# Side-chain swaps in a nanobody directed at RaiA

The nanobody covered a helical surface of the ribosome-associated translation inhibitor RaiA from an Acidobacteriota bacterium. One stretch of this surface presented alanine and leucine among glutamates and arginines, and a second presented histidines and aspartates.

Target sequence: MTSGGGQPVRLNLTGRHVSISEELHALVEAQVERVDRIMKDSAVSARVVLDLEGGRHCVDVKVHAREDHILPGAAEAESWDASLHAAFDKVLHQAHTVKGKWESRNRRGAKAGAVPGKPPETATA

Starting nanobody (VHH) sequence: QVQLQESGGGLVQPGGSLRLSCAASGSDIDIDLMGWYRQPPGKQREWVATITLGLRAYYADSVKGRFAISRDNAKNTVYLQMNDLKPEDTAVYYCNAQSNYSPSWGQGTQVTVSS

In silico complex, binder last:
């Protein structure tokens, strides 16, 4: 069974007081790719809100992960490049913690032997 | 800090090609995104292309199909293959790299497309 083939993270991107240019959309997509690469199949969607207030480039990110975890990140900076990276760094810092818990929990569950009647790819989540 | 060095610029006729390179070095090398921006004469700097550590590429509409960004993660080097060049591609091209903390910029390399 090949790994890494999960569904792409769905992106919901909203601009407040800012038009979403090609560059801005691509920068957000690149940050979402960071989430997808690091969290692999654990990330489901990302909600990103961008707001430009008085020169402050405000970013609010919420990543919806499996088991209904929501990983928030928010930042502001003097450029979109910097604020996006900072906001997503906060998400990814939390993701490492949650990923460790999932991996630990999965290991303990498998120790008891096969799950009776386990459906295809039911691996206990 | 990440230090960036661009190369490969020059003078080329319309329809021609150039390949830009940008090598990253420094003590704090964990580069998630690398990319290219350009500043045409008398205009503001504009985005051209971005590539992730996972090698996924993104392009401005004005260059899609003509430019290809790539990177060699072992060498921390990003490339921009520019084909079918047009006079409006004339600009100083800047390499950009984004590490965990802050973006870094190169000093720029001139590309001139002129008949």
């Amino acid at each position: 069974m090949t790994s890494g083939g999960g569904q792409p993270v769905r992106l919901n991107l909203t601009g407040r007081h800012v038009s979403i240019s090609e560059e801005l959309h691509a920068l957000v997509e690149a940050q979402v790719e960071r989430v997808d690469r690091i969290m692999k199949d654990s990330a489901v969607s990302a909600r990103v809100v961008l707001d430009l207030e008085g020169g402050r480039h405000c970013v609010d990110v919420k990543v919806h992960a499996r088991e209904d975890h929501i990983l928030p990140g928010a930042a502001e900076a003097e450029s979109w490049d910097a604020s996006l990276h900072a906001a997503f760094d906060k998400v990814l810092h939390q993701a490492h913690t949650v990923k460790g818990k999932w991996e630990s929990r999965n290991r303990r569950g498998a120790k008891a032997g096969a799950v009776p009647g386990k459906p295809p790819e039911t691996a206990t989540a | 800090q990440v230090q960036l060095q661009e190369s490969g610029g020059g003078l080329v006729q319309p329809g021609g090609s150039l390949r830009l390179s940008c090598a990253a070095s420094g003590s704090d090398i964990d580069i998630d995104l690398m990319g290219w921006y350009r500043q045409p004469p008398g205009k503001q700097r504009e985005w051209v292309a971005t590539i992730t550590l996972g090698l996924r590429a993104y392009y401005a509409d004005s260059v899609k199909g003509r430019f290809a960004i790539s990177r060699d993660n072992a060498k921390n080097t990003v490339y921009l293959q520019m084909n079918d060049l047009k006079p409006e591609d004339t600009a100083v091209y800047y390499c950009n790299a984004q590490s965990n903390y802050s973006p870094s910029w190169g000093q720029g390399t001139q590309v001139t497309v002129s008949s």

All structures and binding outcomes were computed, and none was tested by experiment. Residues were numbered sequentially along each chain, without an antibody numbering scheme. Every swap was made in the binder, and each variant was compared with the best design up to that point, termed the template.

## Leu33→Glu/Leu53→Phe

This variant showed a large loss of predicted affinity. In the starting binder, Leu33 of CDR1 rested on target Ala30, and Leu53 of CDR2 lay against target Arg37. The variant could not be placed reliably, so its contacts were unknown. A carboxylate beside a nonpolar alanine may have been costly, but the swaps were not separated.

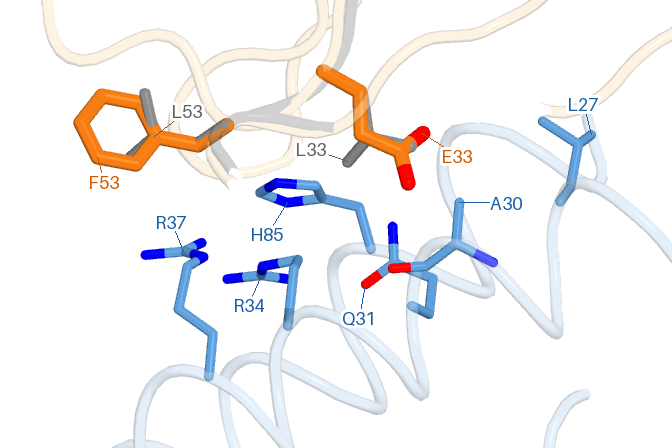
Leu33→Glu/Leu53→Phe is overlaid on the earlier pose, with old side chains in gray, new ones in orange and target residues, including Ala30 and Arg37, in blue. These views use one predicted model apiece and draw its polar contacts as dashes; the text goes by what most predictions agree on, which may be fewer bonds.

## Thr52→Lys/Asn100→Tyr/Pro103→Thr

After these swaps, the binder was predicted to bind far more loosely. Binder Thr52 had fitted against target Ala30 and hydrogen-bonded to Glu33, while the backbone of binder Asn100 had bonded to target His85. Binder Pro103 had only grazed target Asp81. No dependable pose emerged. Lysine may have been too long for the threonine site, despite the acid nearby.

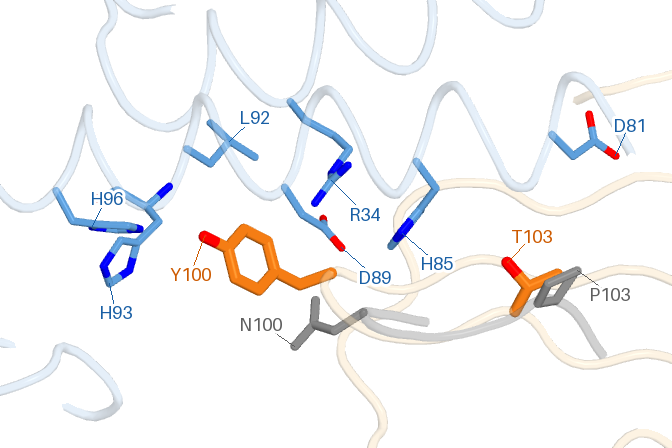
Asn100→Tyr and Pro103→Thr are shown with target residues including Arg34, Asp81 and His85.

## Gly54→Lys/Pro103→Asn

This variant was predicted to bind the target better and became the template. Both original residues had made only glancing contact. Binder Lys54 now formed a salt bridge with target Asp41, and binder Asn103 settled against target His85; either could have contributed. As the pose shifted, binder Asp32 packed against target Arg37 and Ile38 but gave up its salt bridge with Arg34.

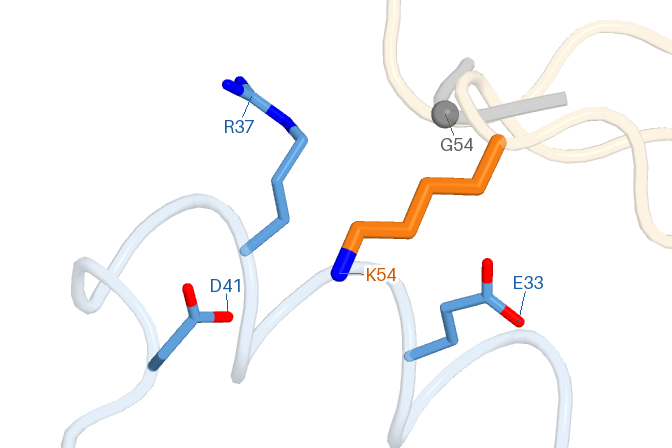
Gly54→Lys is shown with target Glu33, Arg37 and Asp41.

## Asp32→Glu/Leu33→Trp

Applied to the template, this pair disfavored predicted binding and was dropped. Binder Glu32 kept the salt bridge with target Arg37 but no longer packed against Arg37 or Ile38. Binder Trp33 met target Ala30 and Gln31, where leucine had met Ala30 and Arg34. The larger side chains may have caused the accompanying shift, which drew binder Trp47 off target Leu27.

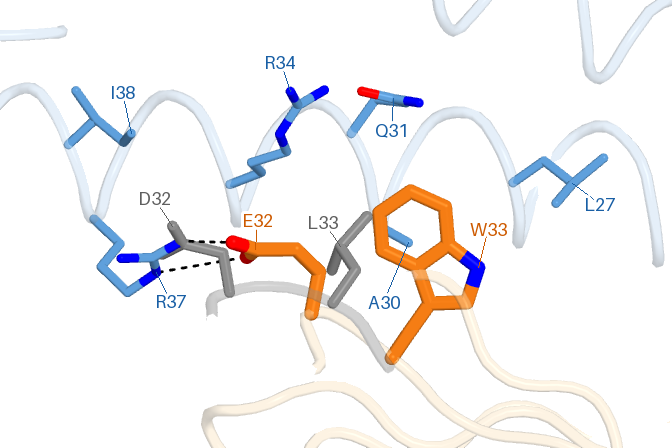
Asp32→Glu/Leu33→Trp is shown with target residues including Ala30, Gln31, Arg34 and Arg37.

## Asp30→Ile/Arg56→Lys/Tyr58→Phe

These swaps rendered the nanobody a stronger predicted binder, and all were carried forward. Binder Lys56 formed salt bridges with target Glu29 and Glu33, whereas arginine had scarcely reached Glu33. Binder Ile30 surrendered a salt bridge with target Arg37, and binder Phe58 preserved the ring's contacts with target Ala26, Glu29 and Ala30. Charge pairing with the glutamates was a plausible source of the gain, although it was not isolated.

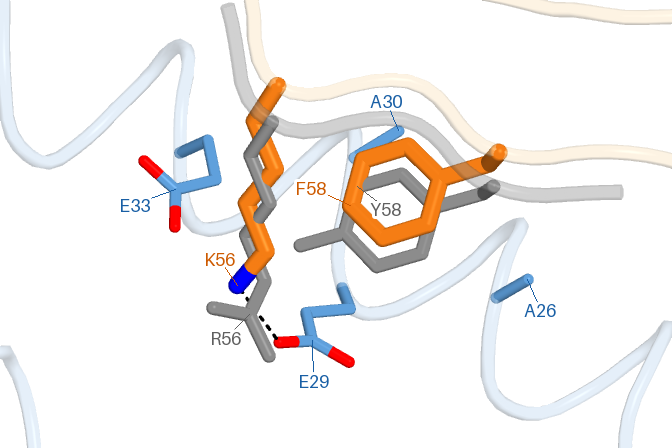
Arg56→Lys and Tyr58→Phe are shown with target Ala26, Glu29, Ala30 and Glu33.

## Asp32→Asn/Thr52→Lys/Tyr101→Trp

Were the binder to take on these swaps, the expected result would be a large loss of binding. In the template, binder Asp32 paired with target Arg37, binder Thr52 lay on target Glu33, and binder Tyr101 lay on target His93. The variant had no trustworthy placement. Removing the acid may have mattered, and Lys52 had again appeared in an unplaceable variant, though never alone.

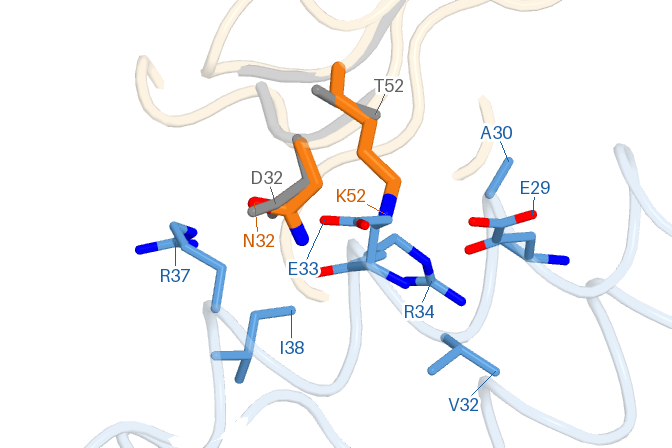
Asp32→Asn and Thr52→Lys are overlaid on the earlier pose, near target Glu33, Arg34 and Arg37.

## Asp32→Glu/Leu33→Gln/Lys56→Gln

Predicted affinity fell sharply for this variant, which adopted a different pose. Binder Gln56 offered target Glu29 and Glu33 hydrogen bonds in place of salt bridges. Binder Gln33 lay against target Leu27 and Ala30, having left Arg34, and binder Glu32 retained target Arg37 but lost Ile38. Weaker charge pairing and a polar amide on a nonpolar patch were both possible causes.

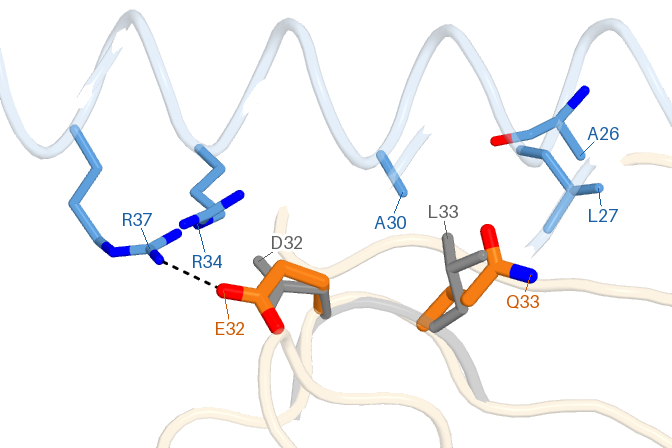
Asp32→Glu and Leu33→Gln are shown near target Leu27, Ala30, Arg34 and Arg37, with the old binder overlaid on the new pose.

## Asp32→Gly/Leu53→Phe

After this pair, the binder was expected to bind more loosely. Binder Phe53 lay against target Arg37, which leucine had merely brushed. Binder Gly32, however, lost the salt bridge to that arginine and nearly all contact with target Arg34 and Ile38, and the pose moved. The added ring apparently could not make up for the missing aspartate.

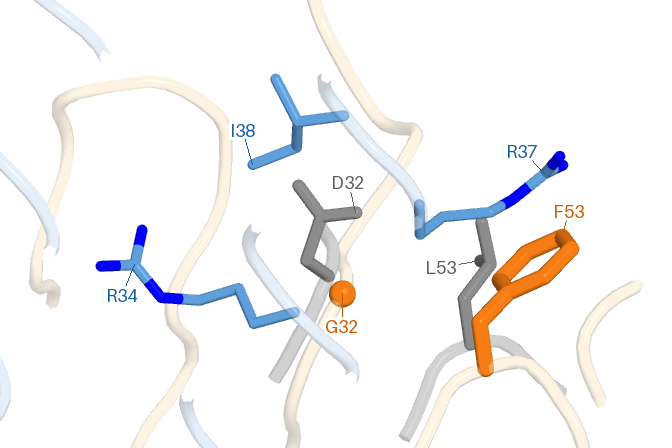
Asp32→Gly/Leu53→Phe is shown with target Arg34, Arg37 and Ile38.

## Ile30→Phe/Tyr101→Arg

This variant bound the target far worse in the prediction. Binder Phe30, like isoleucine, hardly reached target Arg37. Binder Arg101 found no stable partner, whereas tyrosine had rested on target His93. Binder Asp32 also left target Ile38 while regaining a salt bridge with Arg34. Lost ring packing may have hurt in this pose, but a cost from the phenylalanine could not be excluded.

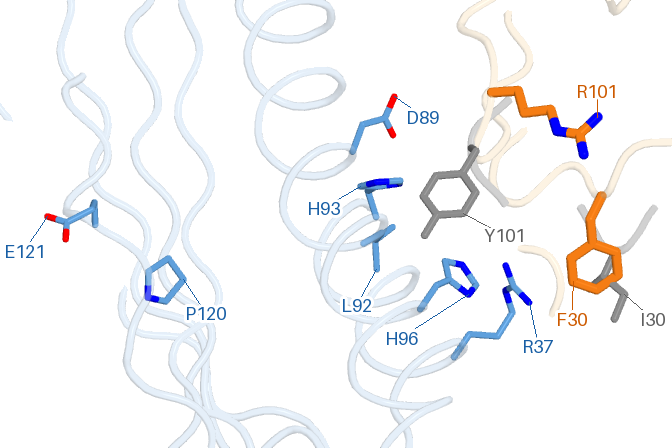
Ile30→Phe/Tyr101→Arg is shown with target residues including Arg37, Asp89 and His93.

## Leu33→Ile/Ser102→Asn

Applied to the template, these swaps favored predicted binding, and the variant became the new template. Binder Ile33 added target Gln31 to the existing contacts with Ala30 and Arg34, suggesting that its branched shape suited the helix. The backbone of binder Asn102 hydrogen-bonded to target His85, which serine had only skimmed.

The pose shifted, and CDR3 gained further hydrogen bonds, from the Ser99 backbone to target His85 and from Asn100 to target Arg34. These gains may have outweighed the lost salt bridge between binder Lys56 and target Glu33.

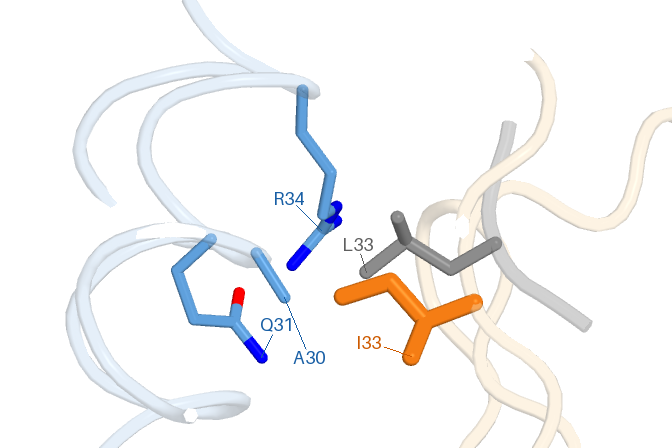
Leu33→Ile is shown with target Ala30, Gln31 and Arg34.

## Leu53→Tyr/Asn100→Gly/Tyr101→Arg

This combination rendered the nanobody a much weaker predicted binder. Binder Tyr53 gained packing against target Arg37, but binder Gly100 could reach target Arg34 only through its backbone. Binder Arg101 kept a hydrogen bond to target His93 while losing the backbone bond to Asp89. The backbones of binder Ser99 and Asn102 released target His85, suggesting that CDR3 had been disturbed.

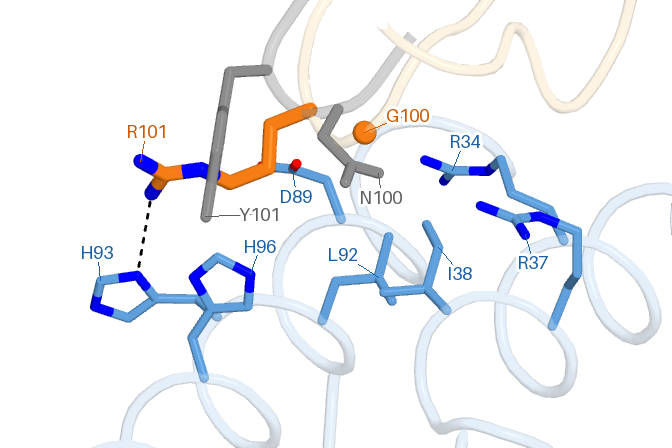
Asn100→Gly and Tyr101→Arg are shown with target residues including Arg34, Asp89 and His93.

## Asn100→Gly/Tyr101→Arg

Were the binder to adopt just this pair, the computed result would again be a large loss of binding. Binder Arg101 formed a salt bridge with target Asp89 and stayed on His93, and binder Gly100 made a backbone bond to target Arg34. Yet binder Ser99 and Asn102 again lost their bonds to target His85. The decline thus did not require Tyr53, and a new salt bridge did not prevent it.

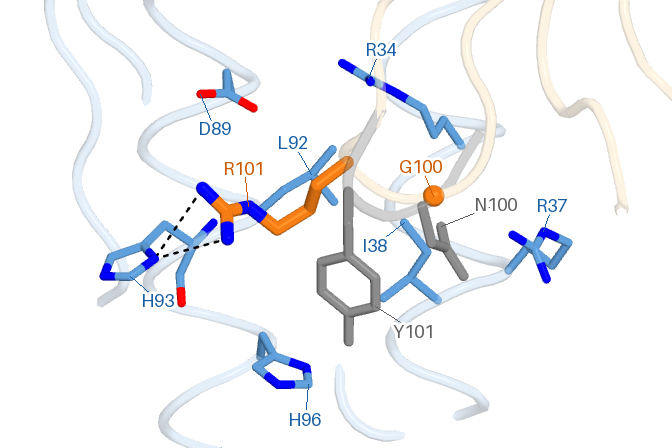
Asn100→Gly/Tyr101→Arg is shown near target Arg34, Asp89 and His93, with the old binder overlaid on the new pose.

## Phe58→Tyr/Asn102→Asp

Predicted affinity was about level for this variant, and the template was retained. Binder Tyr58 covered target Ala26 and Glu29 as phenylalanine had, and binder Asp102 kept the backbone hydrogen bond to target His85. Contacts made through a shared ring or the main chain probably left room for these conservative changes.

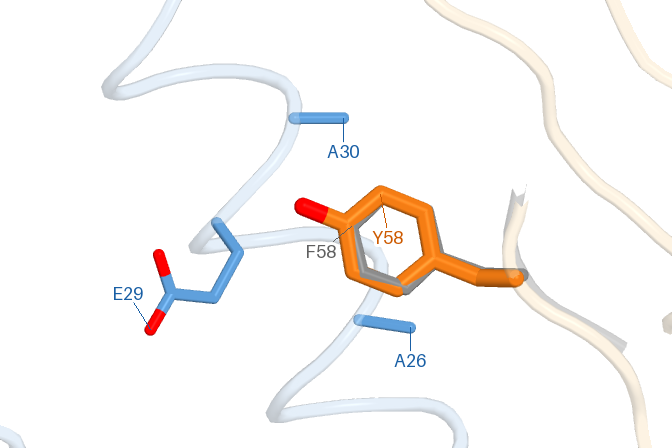
Phe58→Tyr is shown with target Ala26, Glu29 and Ala30.

## Leu53→Ser/Ser99→Tyr

After these swaps, modeled binding was far looser. Binder Ser53 lost leucine's light contact with target Glu33 and Arg37. Binder Tyr99 lost the backbone bond to target His85 and only grazed Arg34. In the shifted pose, hydrogen bonds from binder Asn100 to target Arg34 and from binder Tyr101 to target Asp89 also disappeared. A bulky ring may have been incompatible with the loop's arrangement.

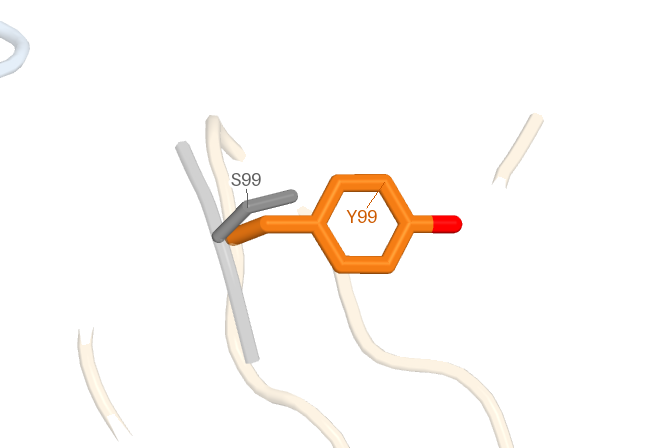
Ser99→Tyr is shown with the old binder overlaid on the new pose and no target residue near enough to draw.

## Leu53→Tyr/Tyr101→Arg

This variant was predicted to bind about as well as the template and was not adopted. Binder Tyr53 lay against target Arg37, while binder Arg101 lost target His93 but kept the backbone bond to Asp89. The much weaker Leu53→Tyr/Asn100→Gly/Tyr101→Arg variant differed only by Gly100, which singled out that swap as damaging in this background.

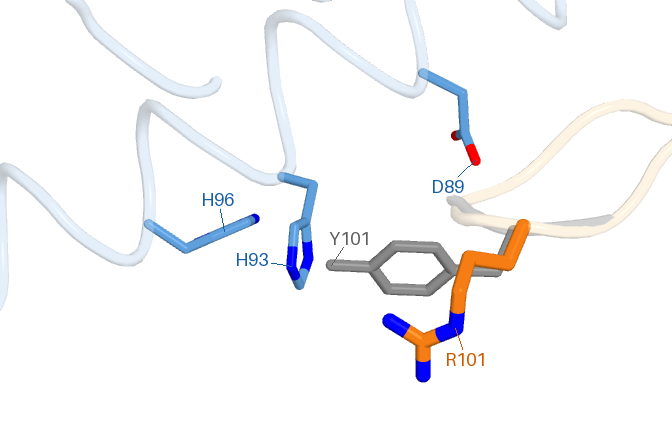
Tyr101→Arg is shown with target Asp89, His93 and His96.

## Thr50→Met/Asn103→Ala

Applied to the template, this pair strongly disfavored predicted binding. Binder Met50 packed against target Ala26 and Leu27, where threonine had made little contact, but binder Ile33 came away from target Gln31 and Arg34. Binder Ala103 lost asparagine's contact with target His85, and binder Gln98 stopped packing there too. Methionine may have acted as a wedge, or alanine may have left CDR3 less supported.

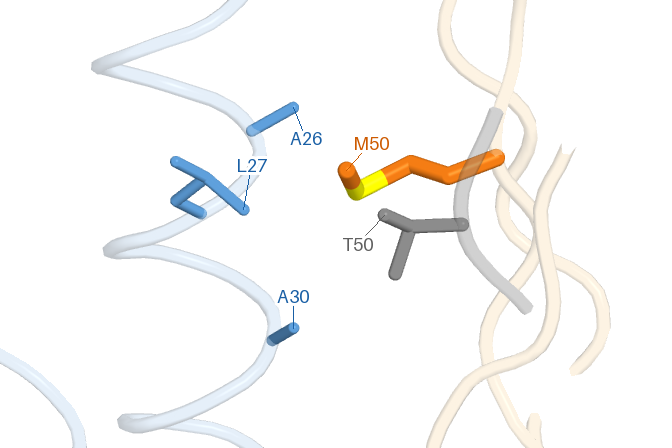
Thr50→Met is shown with target Ala26, Leu27 and Ala30.

## Ile33→Leu/Asn100→Gly

These swaps left the nanobody much less potent in predicted binding. Binder Leu33 lost target Gln31, and binder Gly100 again held target Arg34 through its backbone alone. Backbone bonds from binder Ser99 to target His85 and from binder Tyr101 to target Asp89 were lost. As in the other Gly100 variants, added flexibility may have unsettled CDR3, although the return to leucine could also have contributed.

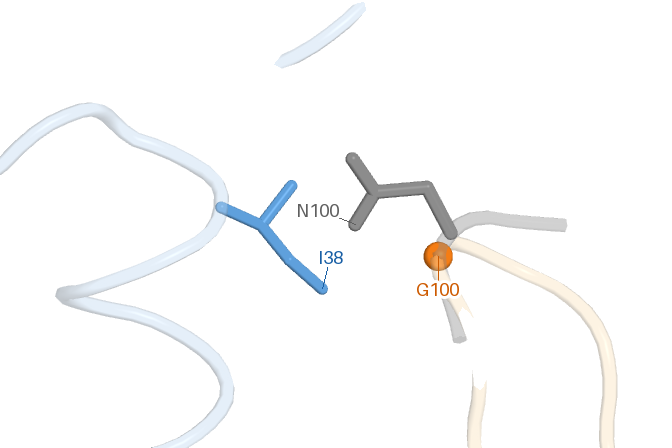
Asn100→Gly is shown near target Ile38, with the old binder overlaid on the new pose.

## The Asp30→Ile/Leu33→Ile/Gly54→Lys/Arg56→Lys/Tyr58→Phe/Ser102→Asn/Pro103→Asn design

The best design overall was the template established by Leu33→Ile/Ser102→Asn. It was predicted to bind far better than the starting nanobody, and its interface was modeled with confidence.

Final sequence: QVQLQESGGGLVQPGGSLRLSCAASGSDIIIDIMGWYRQPPGKQREWVATITLKLKAFYADSVKGRFAISRDNAKNTVYLQMNDLKPEDTAVYYCNAQSNYNNSWGQGTQVTVSS

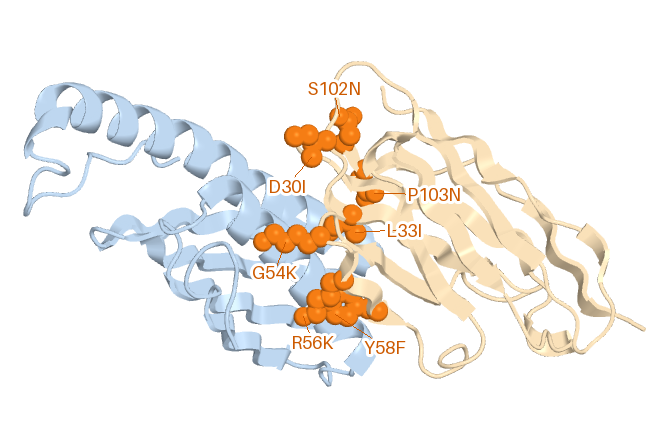
The final complex is shown with the target in pale blue, the binder in pale orange and the side chains changed from the start as orange spheres.

In the final model, binder Lys54 paired with target Asp36 instead of Asp41, and binder Lys56 was not among the main contacts, so the individual lysine salt bridges appeared changeable. The binder's framework also took part: Trp47 lay on target Glu23, Ala26 and Leu27, Tyr37 and Trp105 met target Asp81, and Lys64 paired with target Glu22.

Along the first helical stretch, the predictions favored a short acid at binder position 32, facing target Arg34 and Arg37, and a compact hydrophobic residue, isoleucine in the best design, at position 33 over target Ala30. In CDR2 they favored designs with a small hydrogen-bonding threonine at 52, lysines at 54 and 56 near the target's acids, and either phenylalanine or tyrosine at 58.

In CDR3, the predictions favored Asn100 bonded to target Arg34, a small serine at 99 and Asn103 against target His85, with the loop's backbone bonded to target His85 and Asp89. Positions 101 and 102 tolerated change in variants that preserved those bonds. The clearest swap to avoid was Asn100→Gly. Less certainly, because they came with other swaps, the predictions also disfavored replacing Asp32, placing polar or very large residues at 33, and adding bulk at 50, 52 or 99.